Designing a minibinder against Ubiquitin-related modifier 1

The target is Ubiquitin-related modifier 1 from Nematocida.

Target sequence: MKVIFRGGLEDNVNSETLLVDIDELKNNLEKFEPCEIVVKDLIYYIERNHLKRDYKHFSTNGELEGGILCIINEVDWDILNEQNTVLNNNDTIHFITTLHGG

Starting minibinder: QIKVTVYQDKDGDIILELKASKDYKVSVNTLTYSKKEGFASEKLTSDNGDIIAIVKYELIKDRKKPYIFFLISAVNKKGNKLKLLKEVDLNQ

Every structure and binding outcome here is a computed prediction, not a measurement.

The first round changes the binder's L to I at position 31 and K to E at position 83. Per the model, the pair probably impairs recognition of the target severely, leaving no reliable bound pose. Binder L31 has no lasting contact to lose, but K83 pairs its backbone with target D76, rests against D76 and I79, and forms a salt bridge with D78. Those target aspartates could well repel a glutamate, though the round does not separate the substitutions. The starting design remains the incumbent.

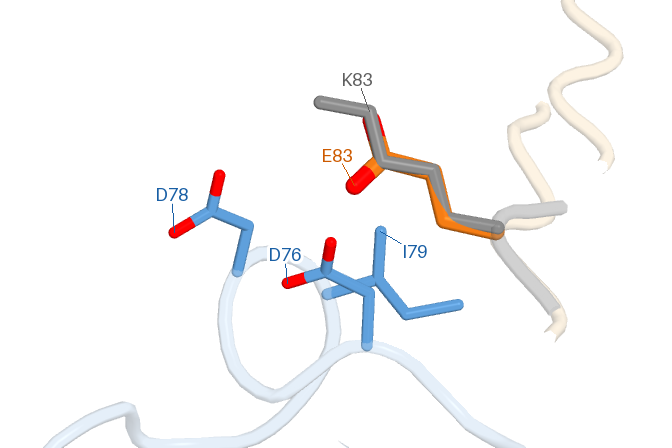
K to E at position 83 near target D76, D78 and I79, with the old side chain gray, the new one orange and target residues blue. Throughout, dashed lines are the polar contacts of just the one model drawn; the text follows the consensus of the predictions, so the two can differ.

The next round combines L to M at position 71 with K to V at position 83. For the binder in complex with the target, this is predicted to be a strongly affinity-reducing change. In the incumbent, binder L71 touches target L69 and binder K83 meets the acidic patch, while the variant cannot be placed with confidence. Methionine is still hydrophobic, so the loss of lysine's charge and reach is the likelier cause, but either could contribute.

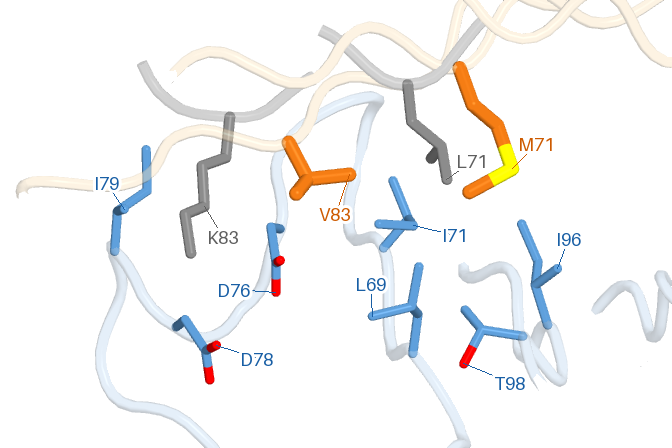
K to V at position 83 and L to M at position 71, with target residues including L69, D76, D78 and I79.

Round three tries L to Q at position 71 and E to R at position 87. By the model's reckoning, the variant is a far weaker binder than the incumbent, with no dependable pose. Glutamine brings a polar amide to the hydrophobic contact with target L69. Binder E87 forms a salt bridge with target R6 and a hydrogen bond with target H94, and arginine reverses its charge. Either mismatch could be responsible.

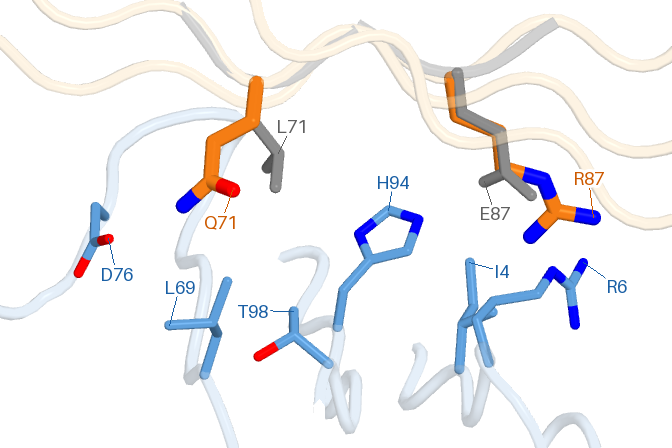
E to R at position 87 and L to Q at position 71, laid onto the earlier pose near target R6, L69 and H94.

Round four makes K to L at position 35 and L to E at position 85. Think of the pair as a large downgrade to predicted binding, with no convincing complex. Leucine cannot keep binder K35's salt bridge with target D11. Binder L85 nestles against target I71, H94 and I96 while its backbone bonds to target E74. A charge is probably costly on that largely nonpolar patch, although both substitutions may share the blame.

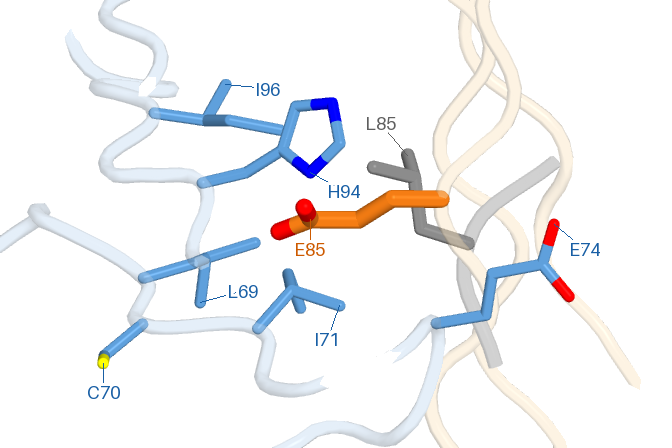
L to E at position 85, laid onto the earlier pose near target I71, E74, H94 and I96.

Next come L to Y at position 84 and L to T at position 85. Predicted affinity goes down sharply, and the pose again becomes uncertain. These neighbours lie on the binder strand that pairs with the target's backbone, where binder L84 touches target V75. Tyrosine may be too bulky there, or threonine too small and polar to cover target I71 and I96.

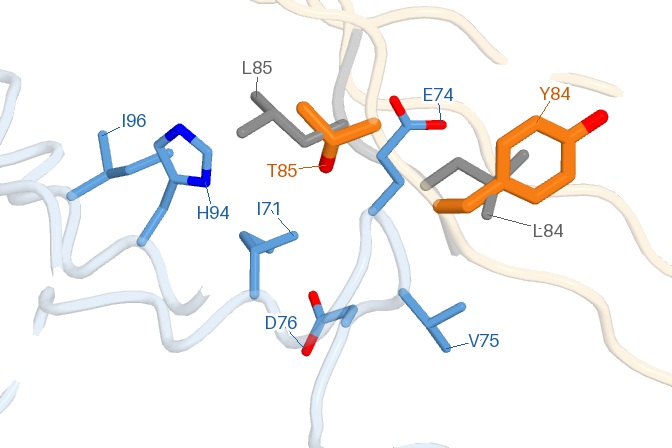
L to T at position 85 and L to Y at position 84, with target residues including I71, V75, H94 and I96.

Round six tests E to R at position 87 alone. Per the model, this probably does great damage to recognition of the target. The links to target R6 and H94 give way to an unreliable pose, plausibly because the new arginine crowds and repels R6. This substitution is enough to account for round three, which therefore says little about glutamine at position 71. The starting design is still the incumbent.

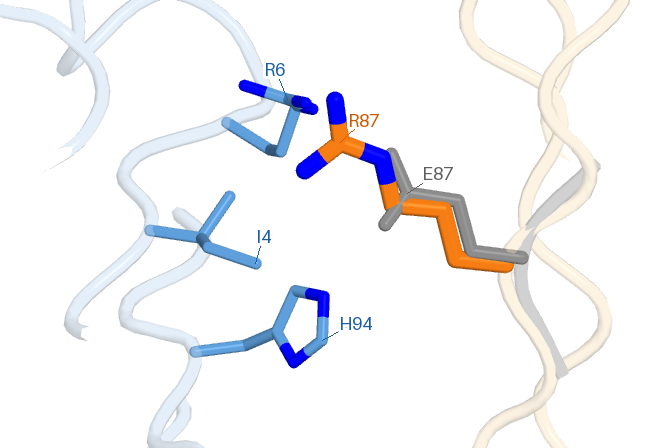
E to R at position 87, laid onto the earlier pose beside target I4, R6 and H94.

Round seven changes F to L at position 69. In the modelled complex, this is a strongly affinity-enhancing change, and the variant becomes the incumbent. Leucine touches the same target residues as phenylalanine, R6 and I96, so the smaller side chain may simply fit between the strands better. Elsewhere, binder K83 gains a salt bridge with target D76, and binder E87 settles against target R6. Binder F39 reaches target G7, while binder Y33 leaves G7 and G8.

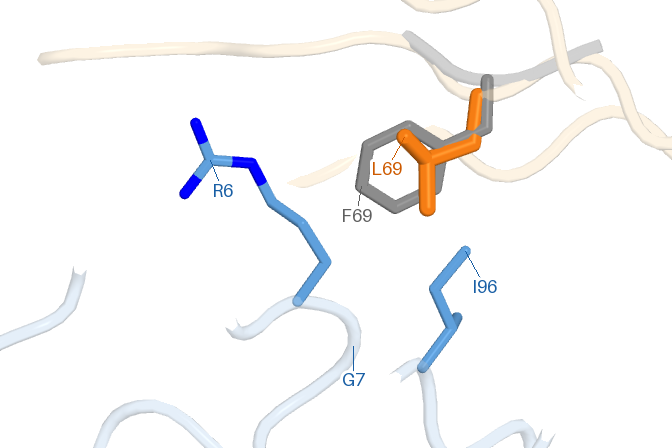
F to L at position 69, with target R6, G7 and I96.

Round eight pairs E to R at position 42 with E to S at position 87. By the model's reckoning, this is a stronger binder than the incumbent, and both substitutions carry forward. Position 42 makes no stable contact before or after. Serine gives up the salt bridge with target R6 and only grazes target H94, so that bridge is dispensable here. Meanwhile, binder R63 bridges to target E10 and D11, and binder K65 to target E16. A more positive binder may suit this acidic surface, but neither substitution can be credited alone.

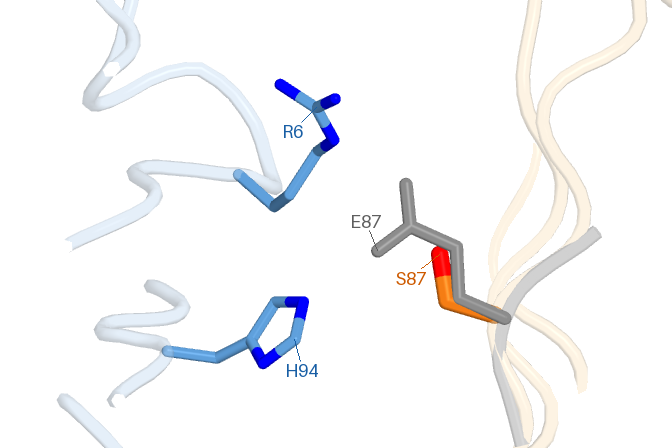
E to S at position 87, with target R6 and H94.

Round nine makes L to Q at position 31 and K to S at position 36. Think of this as a major downgrade to modelled binding, so the incumbent stays. Binder L31 leans on target H100 in the incumbent, and glutamine loses that contact, while neither residue at position 36 engages the target. The pose shifts, taking binder F39 off target G7 and G8 and binder K65 away from target E16. The loss may reflect this wider rearrangement.

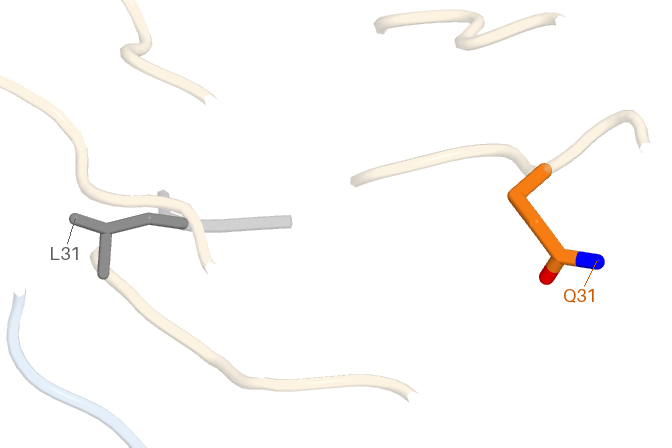
L to Q at position 31, with the old binder laid onto the new pose and no target residue close enough to draw.

Round ten tries R to Y at position 63 and L to Q at position 69. Predicted affinity goes down, and neither is kept. Tyrosine loses the binder loop's salt bridges with target E10 and D11 and finds no replacement. Glutamine still touches target R6 but no longer target I96, which suggests that position 69 needs a hydrophobic side chain. Either loss could matter.

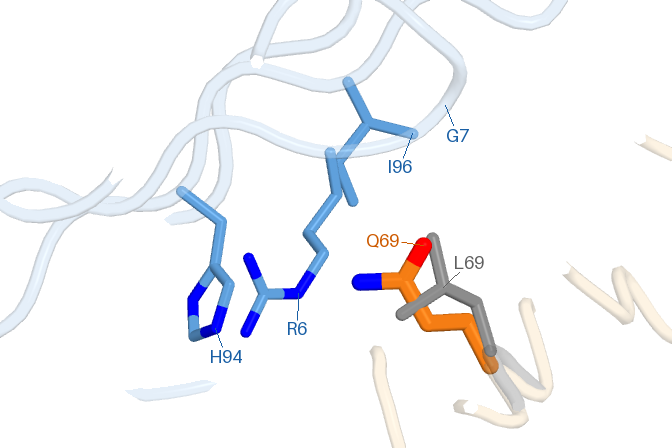
L to Q at position 69, with target R6, G7, H94 and I96.

Round eleven combines K to S at position 36 with G to P at position 38. Per the model, the pair probably enhances recognition of the target, giving a new incumbent. Neither position has a steady partner beforehand. Now the serine lies against target E10 and hydrogen bonds to target D11, while the proline touches target G101. Binder Y33 and K86 gain packing against target G7 and E74 respectively, as binder F39 leaves target G7 and G8 and binder R63 loses target E10. Since the same serine makes no contact in round nine, proline may help position it by stiffening the backbone.

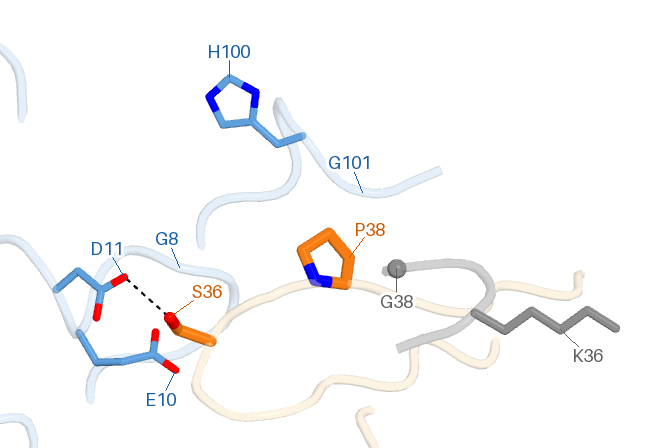
K to S at position 36 and G to P at position 38 near target E10, D11 and G101, with the old binder laid onto the new pose.

Round twelve changes L to F at position 71. For the binder in complex with the target, this is computed to be roughly affinity-neutral, and leucine stays. The ring keeps the contact with target L69 and also reaches target I96. There seems to be room for a larger hydrophobic group, but no clear reward for it.

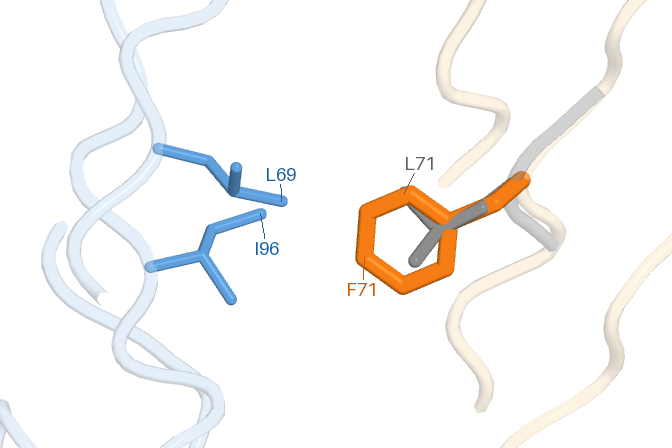
L to F at position 71, with target L69 and I96.

Next is S to M at position 36. By the model's reckoning, the variant is a weaker binder than the incumbent. Methionine loses serine's contacts with target E10 and D11, even as binder K65 bridges to both and binder F39 meets target H100. In this version of the loop, a small hydroxyl group probably suits the acidic helix better than a long nonpolar chain. Serine stays.

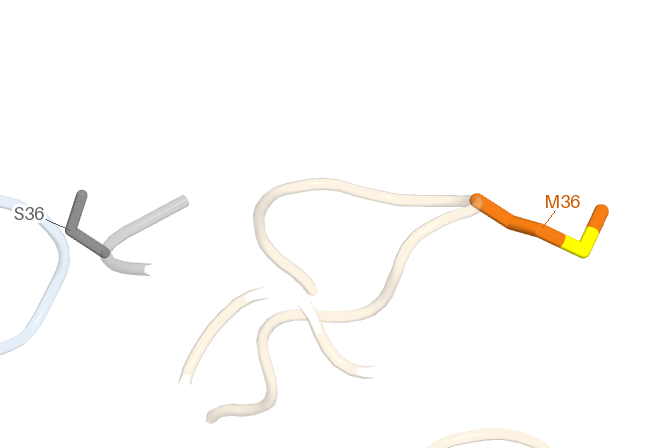
S to M at position 36, with the old binder laid onto the new pose and no target residue near enough to draw.

Round fourteen makes D to N at position 13 and R to K at position 63. Think of the pair as about neutral for predicted binding. Position 13 has no regular target partner, and in the current incumbent neither does position 63. The replacements gain none, which fits the outcome, and neither is adopted.

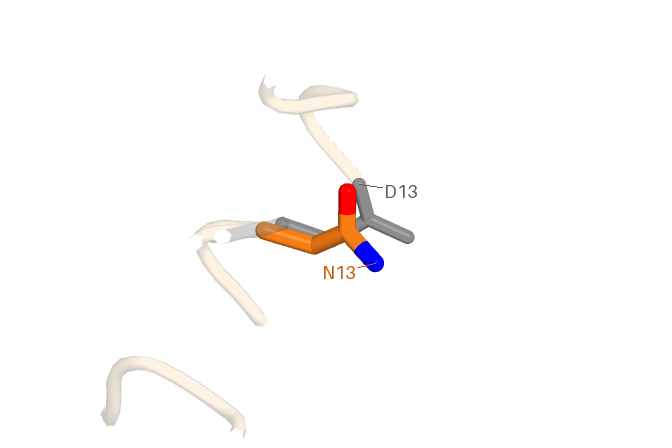
D to N at position 13, with no target residue close enough to draw.

Round fifteen tests L to Q at position 31 alone. Predicted affinity stays about the same, and the incumbent stands. Neither side chain holds a target contact now, whereas the leucine going into round nine touches target H100. The surrounding design differs too, so this result cannot tell us which substitution causes that round's drop.

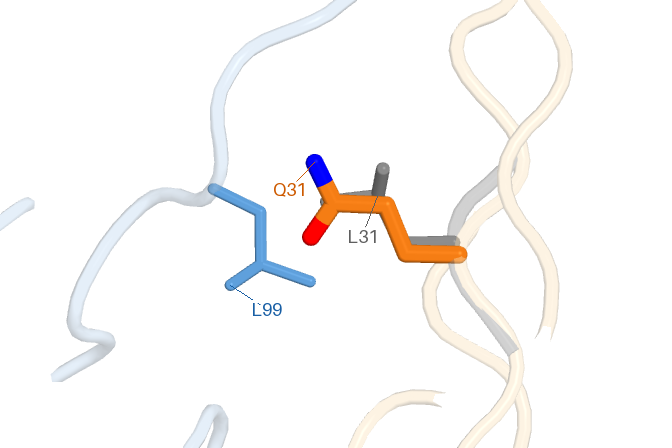
L to Q at position 31, with target L99.

Round sixteen changes K to W at position 83. Per the model, this probably impairs recognition of the target, so lysine stays. Tryptophan preserves the backbone hydrogen bond with target D76 and the packing against target D76, D78 and I79, but loses the salt bridges to the aspartates. That points to positive charge as lysine's advantage, in keeping with the glutamate and valine variants.

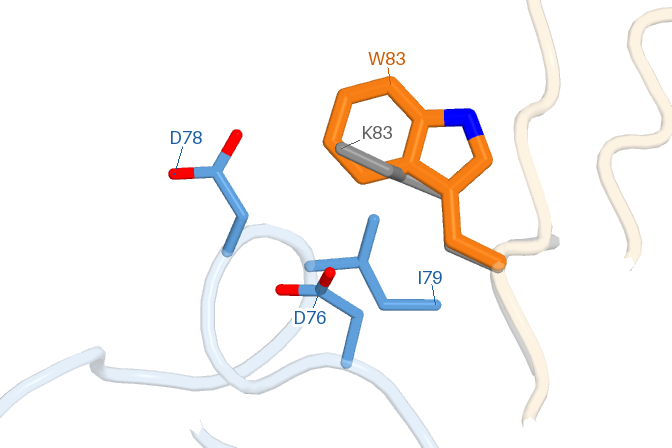
K to W at position 83, with target D76, D78 and I79.

Round seventeen tries D to N at position 13 by itself. In the modelled complex, the change is essentially affinity-neutral and is not kept. Neither the acid nor the amide engages the target, so this charge appears to matter little.

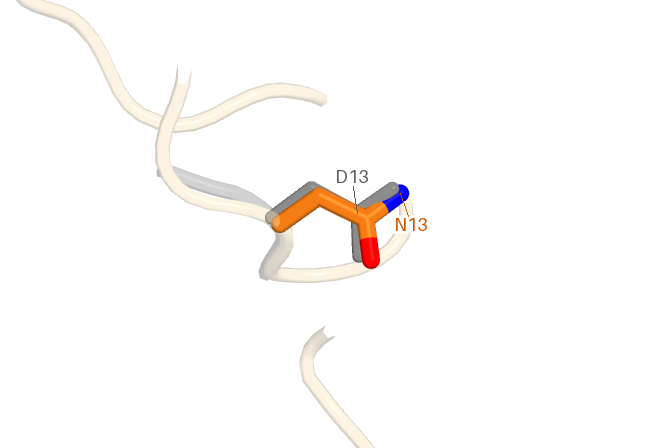
D to N at position 13, with no target residue within drawing range.

Round eighteen makes L to F at position 85. By the model's reckoning, the variant is about as good a binder as the incumbent, which stays. Phenylalanine retains the contacts with target I71, H94 and I96 and the backbone bond to target E74. It adds packing against E74, while binder L84 slips off target V75, and the gain and loss may offset each other.

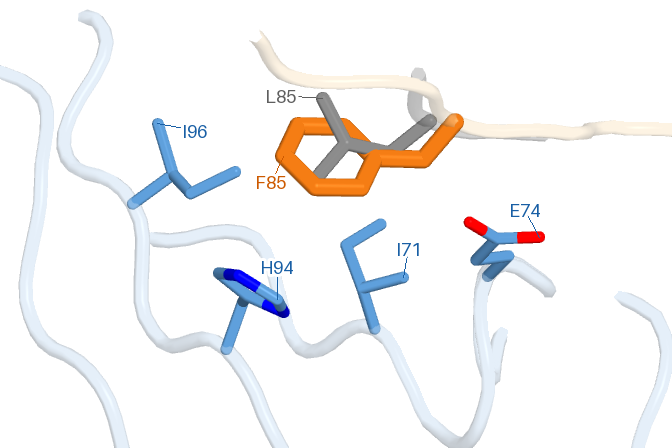
L to F at position 85, with target I71, E74, H94 and I96.

The best design overall comes from round eleven. It carries K to S at position 36, G to P at position 38, E to R at position 42, F to L at position 69 and E to S at position 87. It is predicted to bind far better than the start, with a confidently modelled interface.

Final sequence: QIKVTVYQDKDGDIILELKASKDYKVSVNTLTYSKSEPFASRKLTSDNGDIIAIVKYELIKDRKKPYILFLISAVNKKGNKLKLLKSVDLNQ

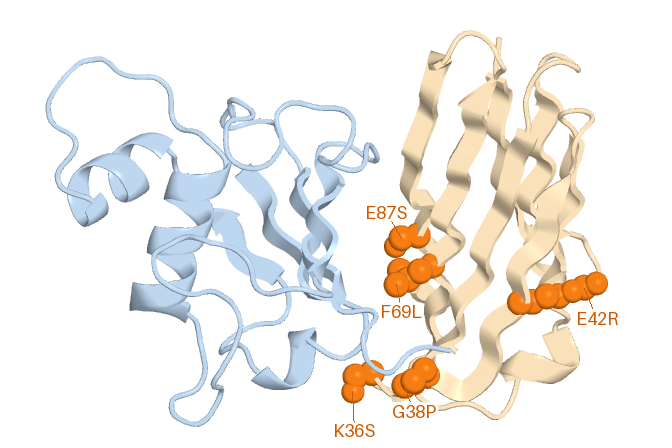
The whole final complex, with the target pale blue, the binder pale orange and side chains that differ from the start as orange spheres.

The predictions favor a binder strand that pairs its backbone with target E74 and D76 through positions 85 and 83. Along it, they favor lysine at 83 for target D76 and D78, and a sizeable hydrophobic residue at 85, leucine or phenylalanine, for target I71, H94 and I96. Binder L84 covers target V75, and binder K86 and D89 form salt bridges with target E74 and R6 respectively, though none of these is tested alone.

On the neighbouring strand, they favor leucine over phenylalanine at binder position 69, against target R6 and I96, and accept either at 71. Binder Y67 hydrogen bonds to target G7 and E10, and binder Y33 also touches G7. Serine at 36, together with proline at 38, extends the interface to target D11 and G101.

The predictions argue against removing the positive charge at binder position 83, putting methionine at 36, or facing target R6 with arginine at 87, where a small neutral serine is acceptable. On the weaker evidence of paired substitutions, they also discourage polar or charged side chains at binder positions 69 and 85.